Tuning a nanobody against the putative mRNA interferase YoeB

Target, YoeB from Bacteroidota: MDIIYYDEALADIEFWKKSGNKTIQKKIQQLIIAILKDPYEGIGKPEPLKHDLSSLWSRRINREHRIIYQILNDALHIHSLRGHYK

Starting nanobody: QVQLVESGGGSVQAGGSLRLSCAASGYRFIGYNIGWFRQAPGKEREGVAALFTILRIPYYADSVKGRFTVSLDNAKNTVYLQMNSLKPEDTALYYCAAVNVDVVDLEEVENMDYWGQGTQVTVSA

The site is mostly helical. Target Ile13, Ile28, Ile32 and Ile33 offer hydrophobic surface alongside Gln25, Gln29 and the lysines at 17, 22 and 26, with Tyr5 contributed by a strand. The nanobody begins by engaging it mainly through CDR2. Numbering is sequential along each chain, with no antibody scheme. All structures and outcomes here are computed predictions, not measurements.

The first round is Tyr59Arg, and with it the nanobody is predicted to grip the target worse. Tyr59, in CDR2, rests against target Lys22 and hydrogen bonds to Gln25. The arginine variant has no reliable pose, but a positive charge beside a lysine is a plausible problem. Tyrosine stays.

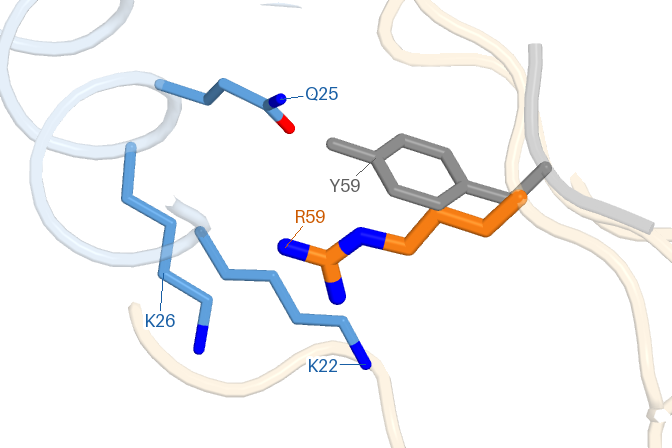
Tyr59Arg, with the old side chain gray, the new one orange, and target Lys22, Gln25 and Lys26 blue. In every panel, a dashed line is a polar contact in that particular model; the description keeps to bonds found in a majority of the models.

If Leu55Trp were made, binding would probably be severely compromised. This CDR2 leucine nestles against target Ile13, Ile28 and Gln29. With tryptophan the complex cannot be placed with confidence, perhaps because the ring is too large, so leucine remains.

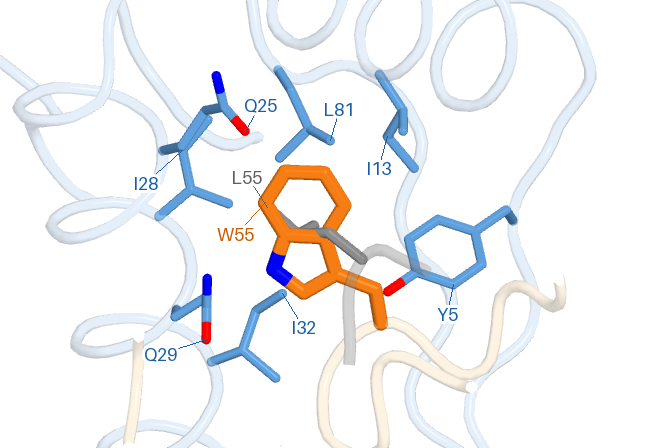
Leu55Trp near target Ile13, Ile28 and Gln29.

The predicted effect of Ile54Leu on binding is positive. Ile54, also in CDR2, touches target Ile32 and Ile33 and makes a backbone hydrogen bond to Tyr5. Leucine keeps all this and adds packing and a backbone hydrogen bond with target Gln29. Moving the branch away from the backbone seems to improve the fit, and this becomes the best design so far.

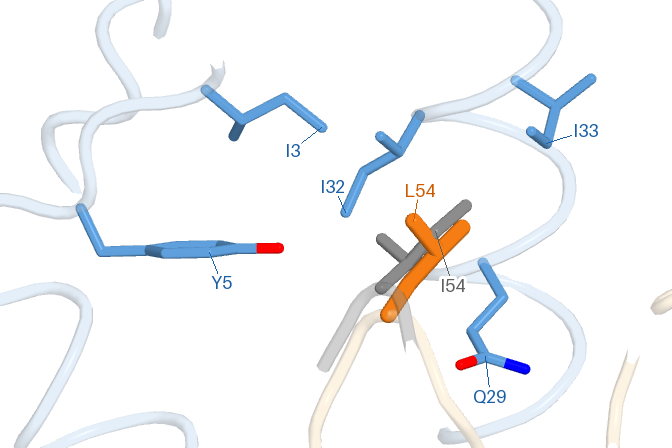
Ile54Leu with target Tyr5, Gln29, Ile32 and Ile33.

Should Phe52Trp be adopted, the target is expected to be held far more weakly. In the best design so far, CDR2's Phe52 lies against target Lys22, Gln25 and Gln29. Tryptophan yields no dependable arrangement, suggesting there is little room for a bigger ring. The change is dropped.

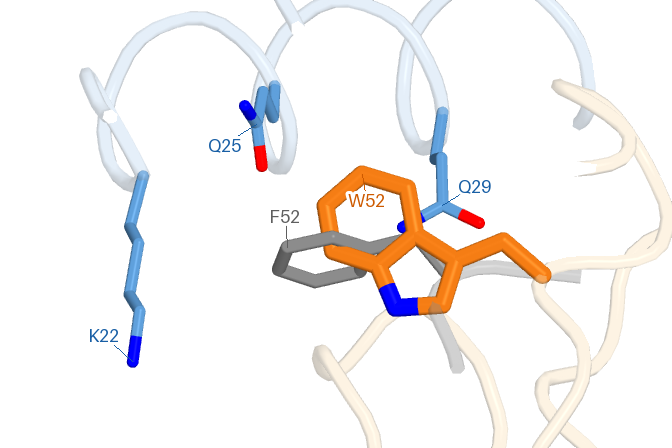
Phe52Trp beside target Lys22, Gln25 and Gln29.

With Thr53Val, the modelled grip is about the same. This CDR2 threonine has a backbone hydrogen bond to target Gln29, whereas the similarly shaped valine only grazes it. That bond apparently adds little alone. With nothing gained, threonine stays.

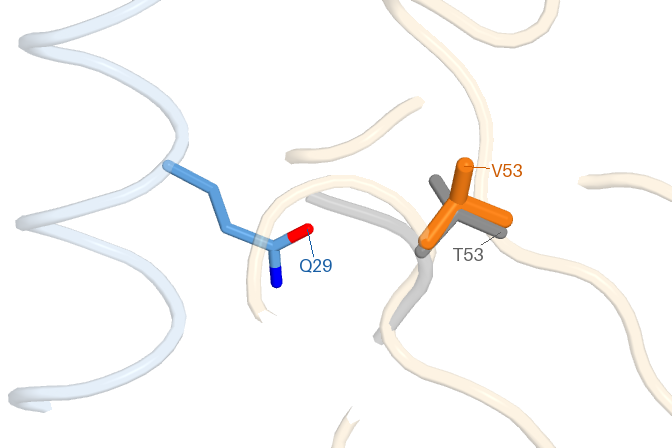
Thr53Val beside target Gln29.

If Tyr59Trp were made, binding would probably suffer badly. No trustworthy pose emerges. Tryptophan is still aromatic, but it is bulkier and lacks the hydroxyl, so it may be unable to reproduce tyrosine's contacts with target Lys22 and Gln25. It is set aside.

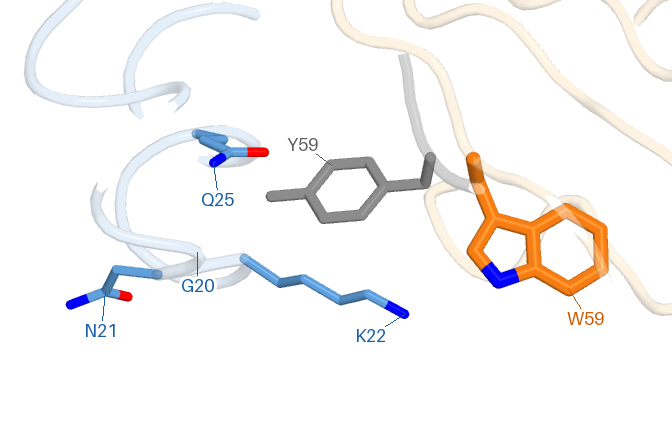
Tyr59Trp near target Gly20, Lys22 and Gln25.

The computed effect of Val104Glu is positive. In CDR3, Val104 touches target Lys22 and Lys26 without answering their charge. Glutamate preserves both contacts and forms a salt bridge with Lys26, the likely source of the gain. It is carried forward with Leu54.

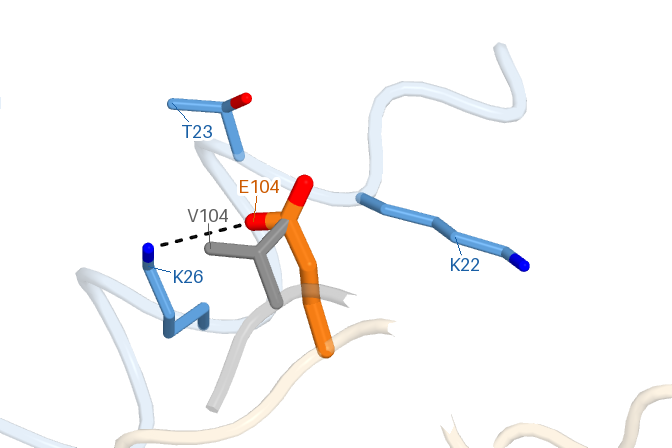
Val104Glu with target Lys22, Thr23 and Lys26.

Should Tyr59Lys be adopted, the predicted hold will be far weaker. Lysine gives up the ring that lies against target Lys22 and Gln25, and no convincing pose results. Repulsion may contribute, but neutral tryptophan also lost, which points to tyrosine's particular shape and hydrogen bond. Tyrosine is kept.

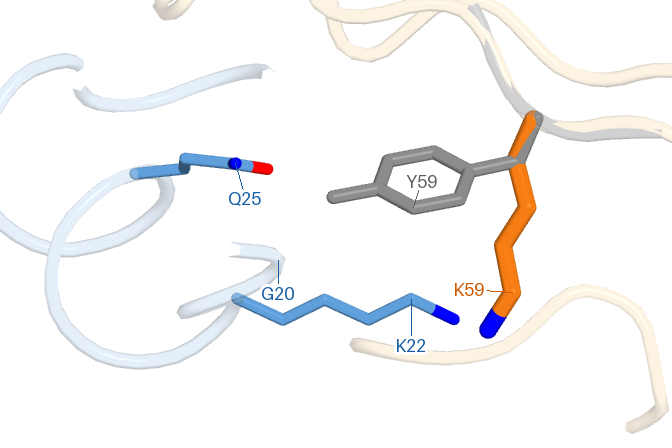
Tyr59Lys laid onto the earlier design's pose, near target Gly20, Lys22 and Gln25.

With Arg28Thr, the nanobody is predicted to grip better. Neither residue at this CDR1 position keeps a steady contact with the target, so the contacts do not explain the gain. Thr28 joins Leu54 and Glu104 in the best design so far.

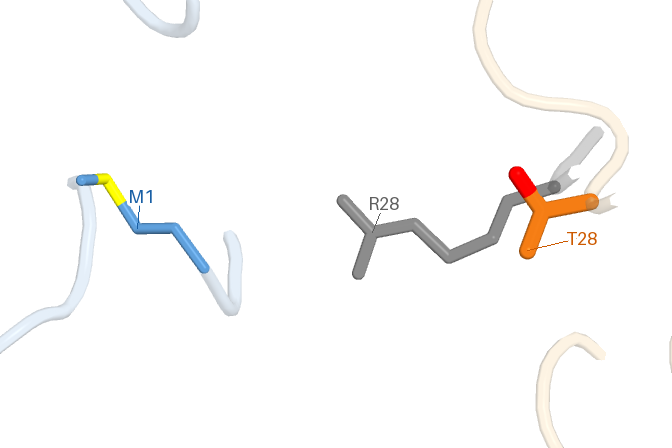
Arg28Thr with target Met1.

If Glu104Ile were made, binding would probably be greatly compromised. Isoleucine still touches target Lys26 but loses the salt bridge and the Lys22 contact. Binder Phe52 and Tyr59 also lose packing against target Lys22 and Gln25 respectively, although binder Val101 gains it against target Ile33. This supports a role for the negative charge, and glutamate stays.

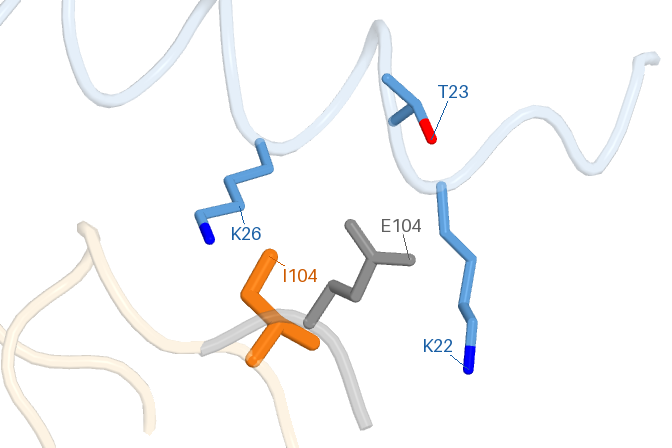
Glu104Ile with target Lys22, Thr23 and Lys26.

The predicted effect of Leu54Thr is strongly negative. The backbone hydrogen bonds to target Tyr5 and Gln29 survive, but the shorter, polar threonine no longer reaches Ile33, and binder Tyr59 loses its packing against target Gln25. Hydrophobic reach appears to matter here, so leucine is retained.

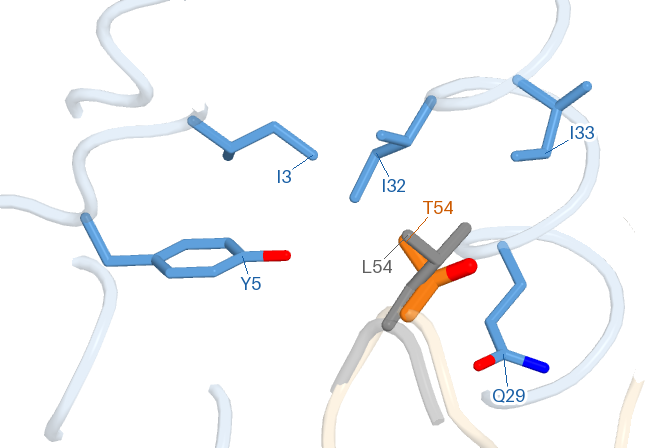
Leu54Thr with target Tyr5, Gln29, Ile32 and Ile33.

Should Leu55Asn be adopted, the target is expected to be held much more weakly. Leu55 now contacts target Ile13, Gln25, Ile28 and Gln29, with a backbone hydrogen bond to Gln29. Asparagine, similar in size but polar, gives no reliable pose and is discarded. Taken with the tryptophan result, this suggests the spot needs both moderate size and a nonpolar surface.

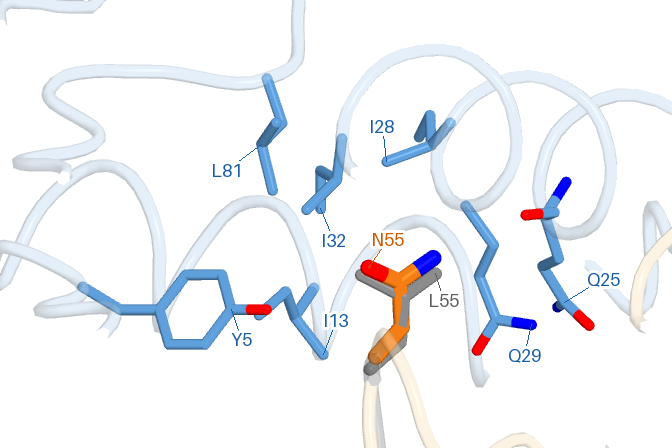
Leu55Asn laid onto the earlier design's pose, near target Ile13, Gln25, Ile28 and Gln29.

With Asn33Gln, the modelled grip is far worse. Asn33, in CDR1, hydrogen bonds to target Gln29, while glutamine merely brushes Lys26 and Gln29. Binder Asp102 also loses its hydrogen bond to target Gln30, and binder Phe52 and Tyr59 lose some packing while Val101 gains some. The extra methylene probably misplaces the amide. Asparagine stays.

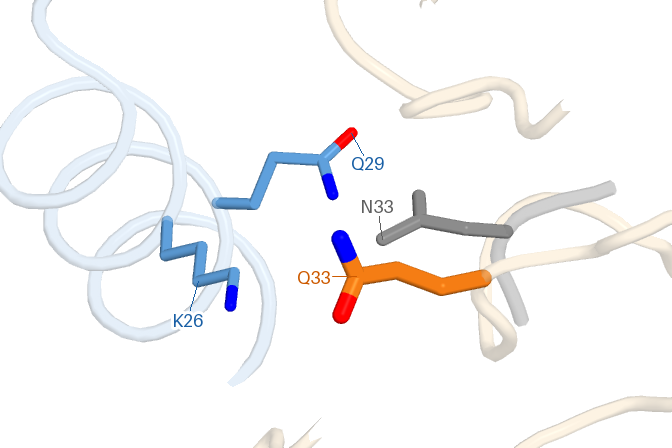
Asn33Gln beside target Lys26 and Gln29.

If Val101Leu were made, binding would probably be compromised. This CDR3 valine only skims target Lys26, Gln29 and Ile33, and leucine sits more firmly against Gln29 and Ile33. The added contact leaves the loss unexplained, and the change is not kept.

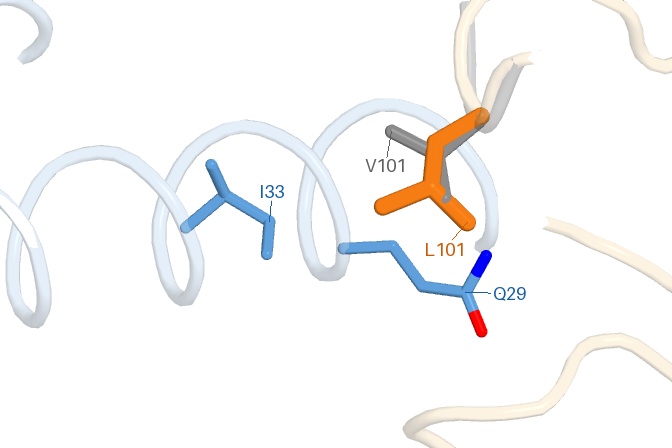
Val101Leu beside target Gln29 and Ile33.

The computed effect of Thr53Leu is negative. Its own backbone hydrogen bond to target Gln29 persists, but the one from binder Leu55 disappears. Binder Val101 gains packing with target Ile33, and binder Asp102 a backbone hydrogen bond to target Lys26, without rescuing the result. Since valine was tolerated, the loop may prefer a small, beta-branched residue here. Threonine remains.

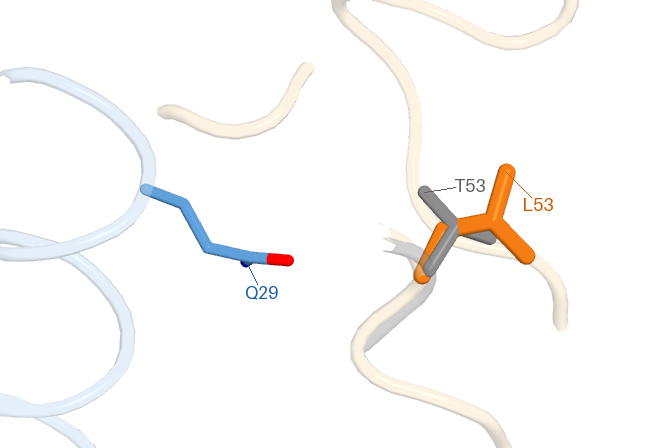
Thr53Leu beside target Gln29.

Should Ile57Arg be adopted, the predicted hold will be much weaker. Ile57, in CDR2, leans on target Ile13, Lys17 and Gln25. The arginine variant has no settled pose, plausibly because it trades hydrophobic packing for a positive charge near target Lys17. Isoleucine is kept.

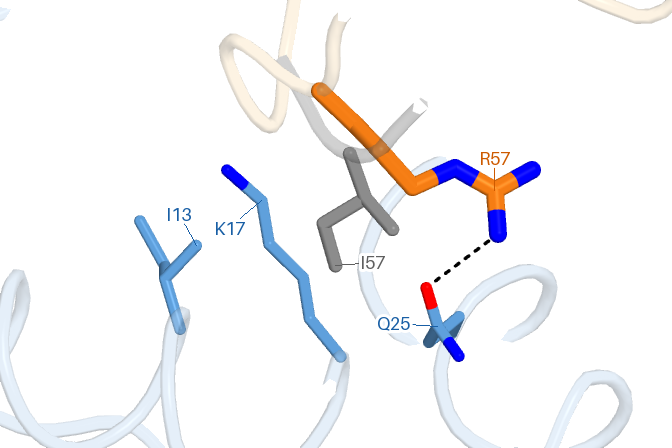
Ile57Arg with target Ile13, Lys17 and Gln25.

With Asn33Thr, the nanobody is predicted to grip far worse, and its placement becomes uncertain. Threonine may be too short to replace asparagine's hydrogen bond to target Gln29. As the longer glutamine also lost, geometry seems to count for more than polarity alone, and asparagine stays.

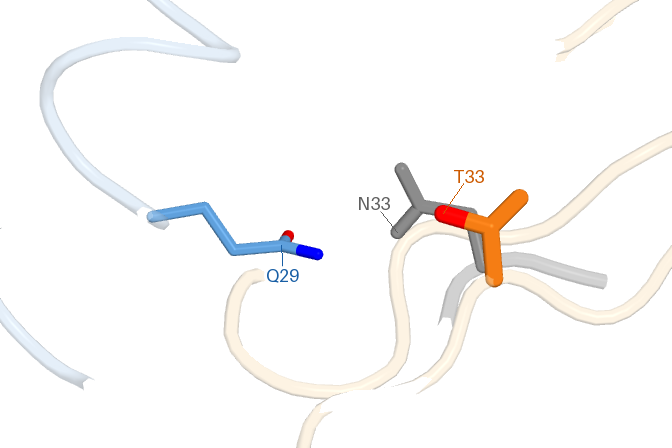
Asn33Thr beside target Gln29.

The best design overall is Arg28Thr + Ile54Leu + Val104Glu. It is predicted to bind far better than the start, and its interface is modelled with confidence.

Final nanobody: QVQLVESGGGSVQAGGSLRLSCAASGYTFIGYNIGWFRQAPGKEREGVAALFTLLRIPYYADSVKGRFTVSLDNAKNTVYLQMNSLKPEDTALYYCAAVNVDVEDLEEVENMDYWGQGTQVTVSA

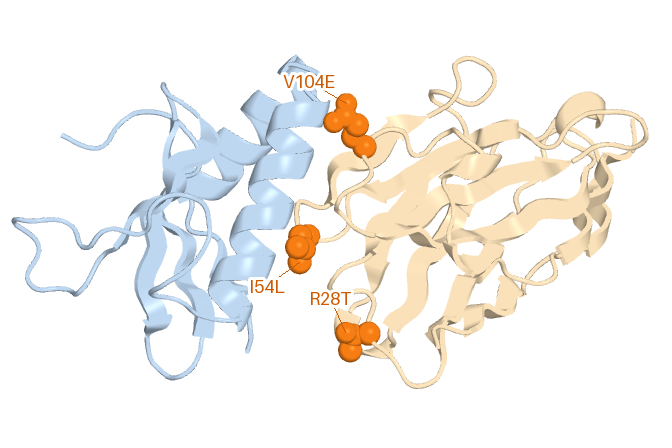
The final complex, with the target pale blue, the binder pale orange and the side chains that differ from the start as orange spheres.

For this target, the predictions favor a closely fitted, largely hydrophobic CDR2. Binder positions 54, 55 and 57 want medium aliphatic side chains against the target's isoleucines, with leucine preferred at 54. Binder Phe52 and Tyr59 supply single aromatic rings against target Lys22 and Gln25. Target Gln29 is a hub for hydrogen bonds, both from the CDR2 backbone and from binder Asn33.

The predictions also favor acidic CDR3 residues facing the lysines: in the final model, binder Glu104 pairs with target Lys26 and binder Glu107 with target Lys22, though only position 104 was varied. Threonine is preferred to arginine at binder 28 for reasons the contacts do not show. On the binder, the predictions argue against positive charge at 57 or 59, tryptophan at 52, 55 or 59, small polar residues at 54 or 55, a longer or shorter side chain at 33, and leucine at 53 or 101, even where it adds contact.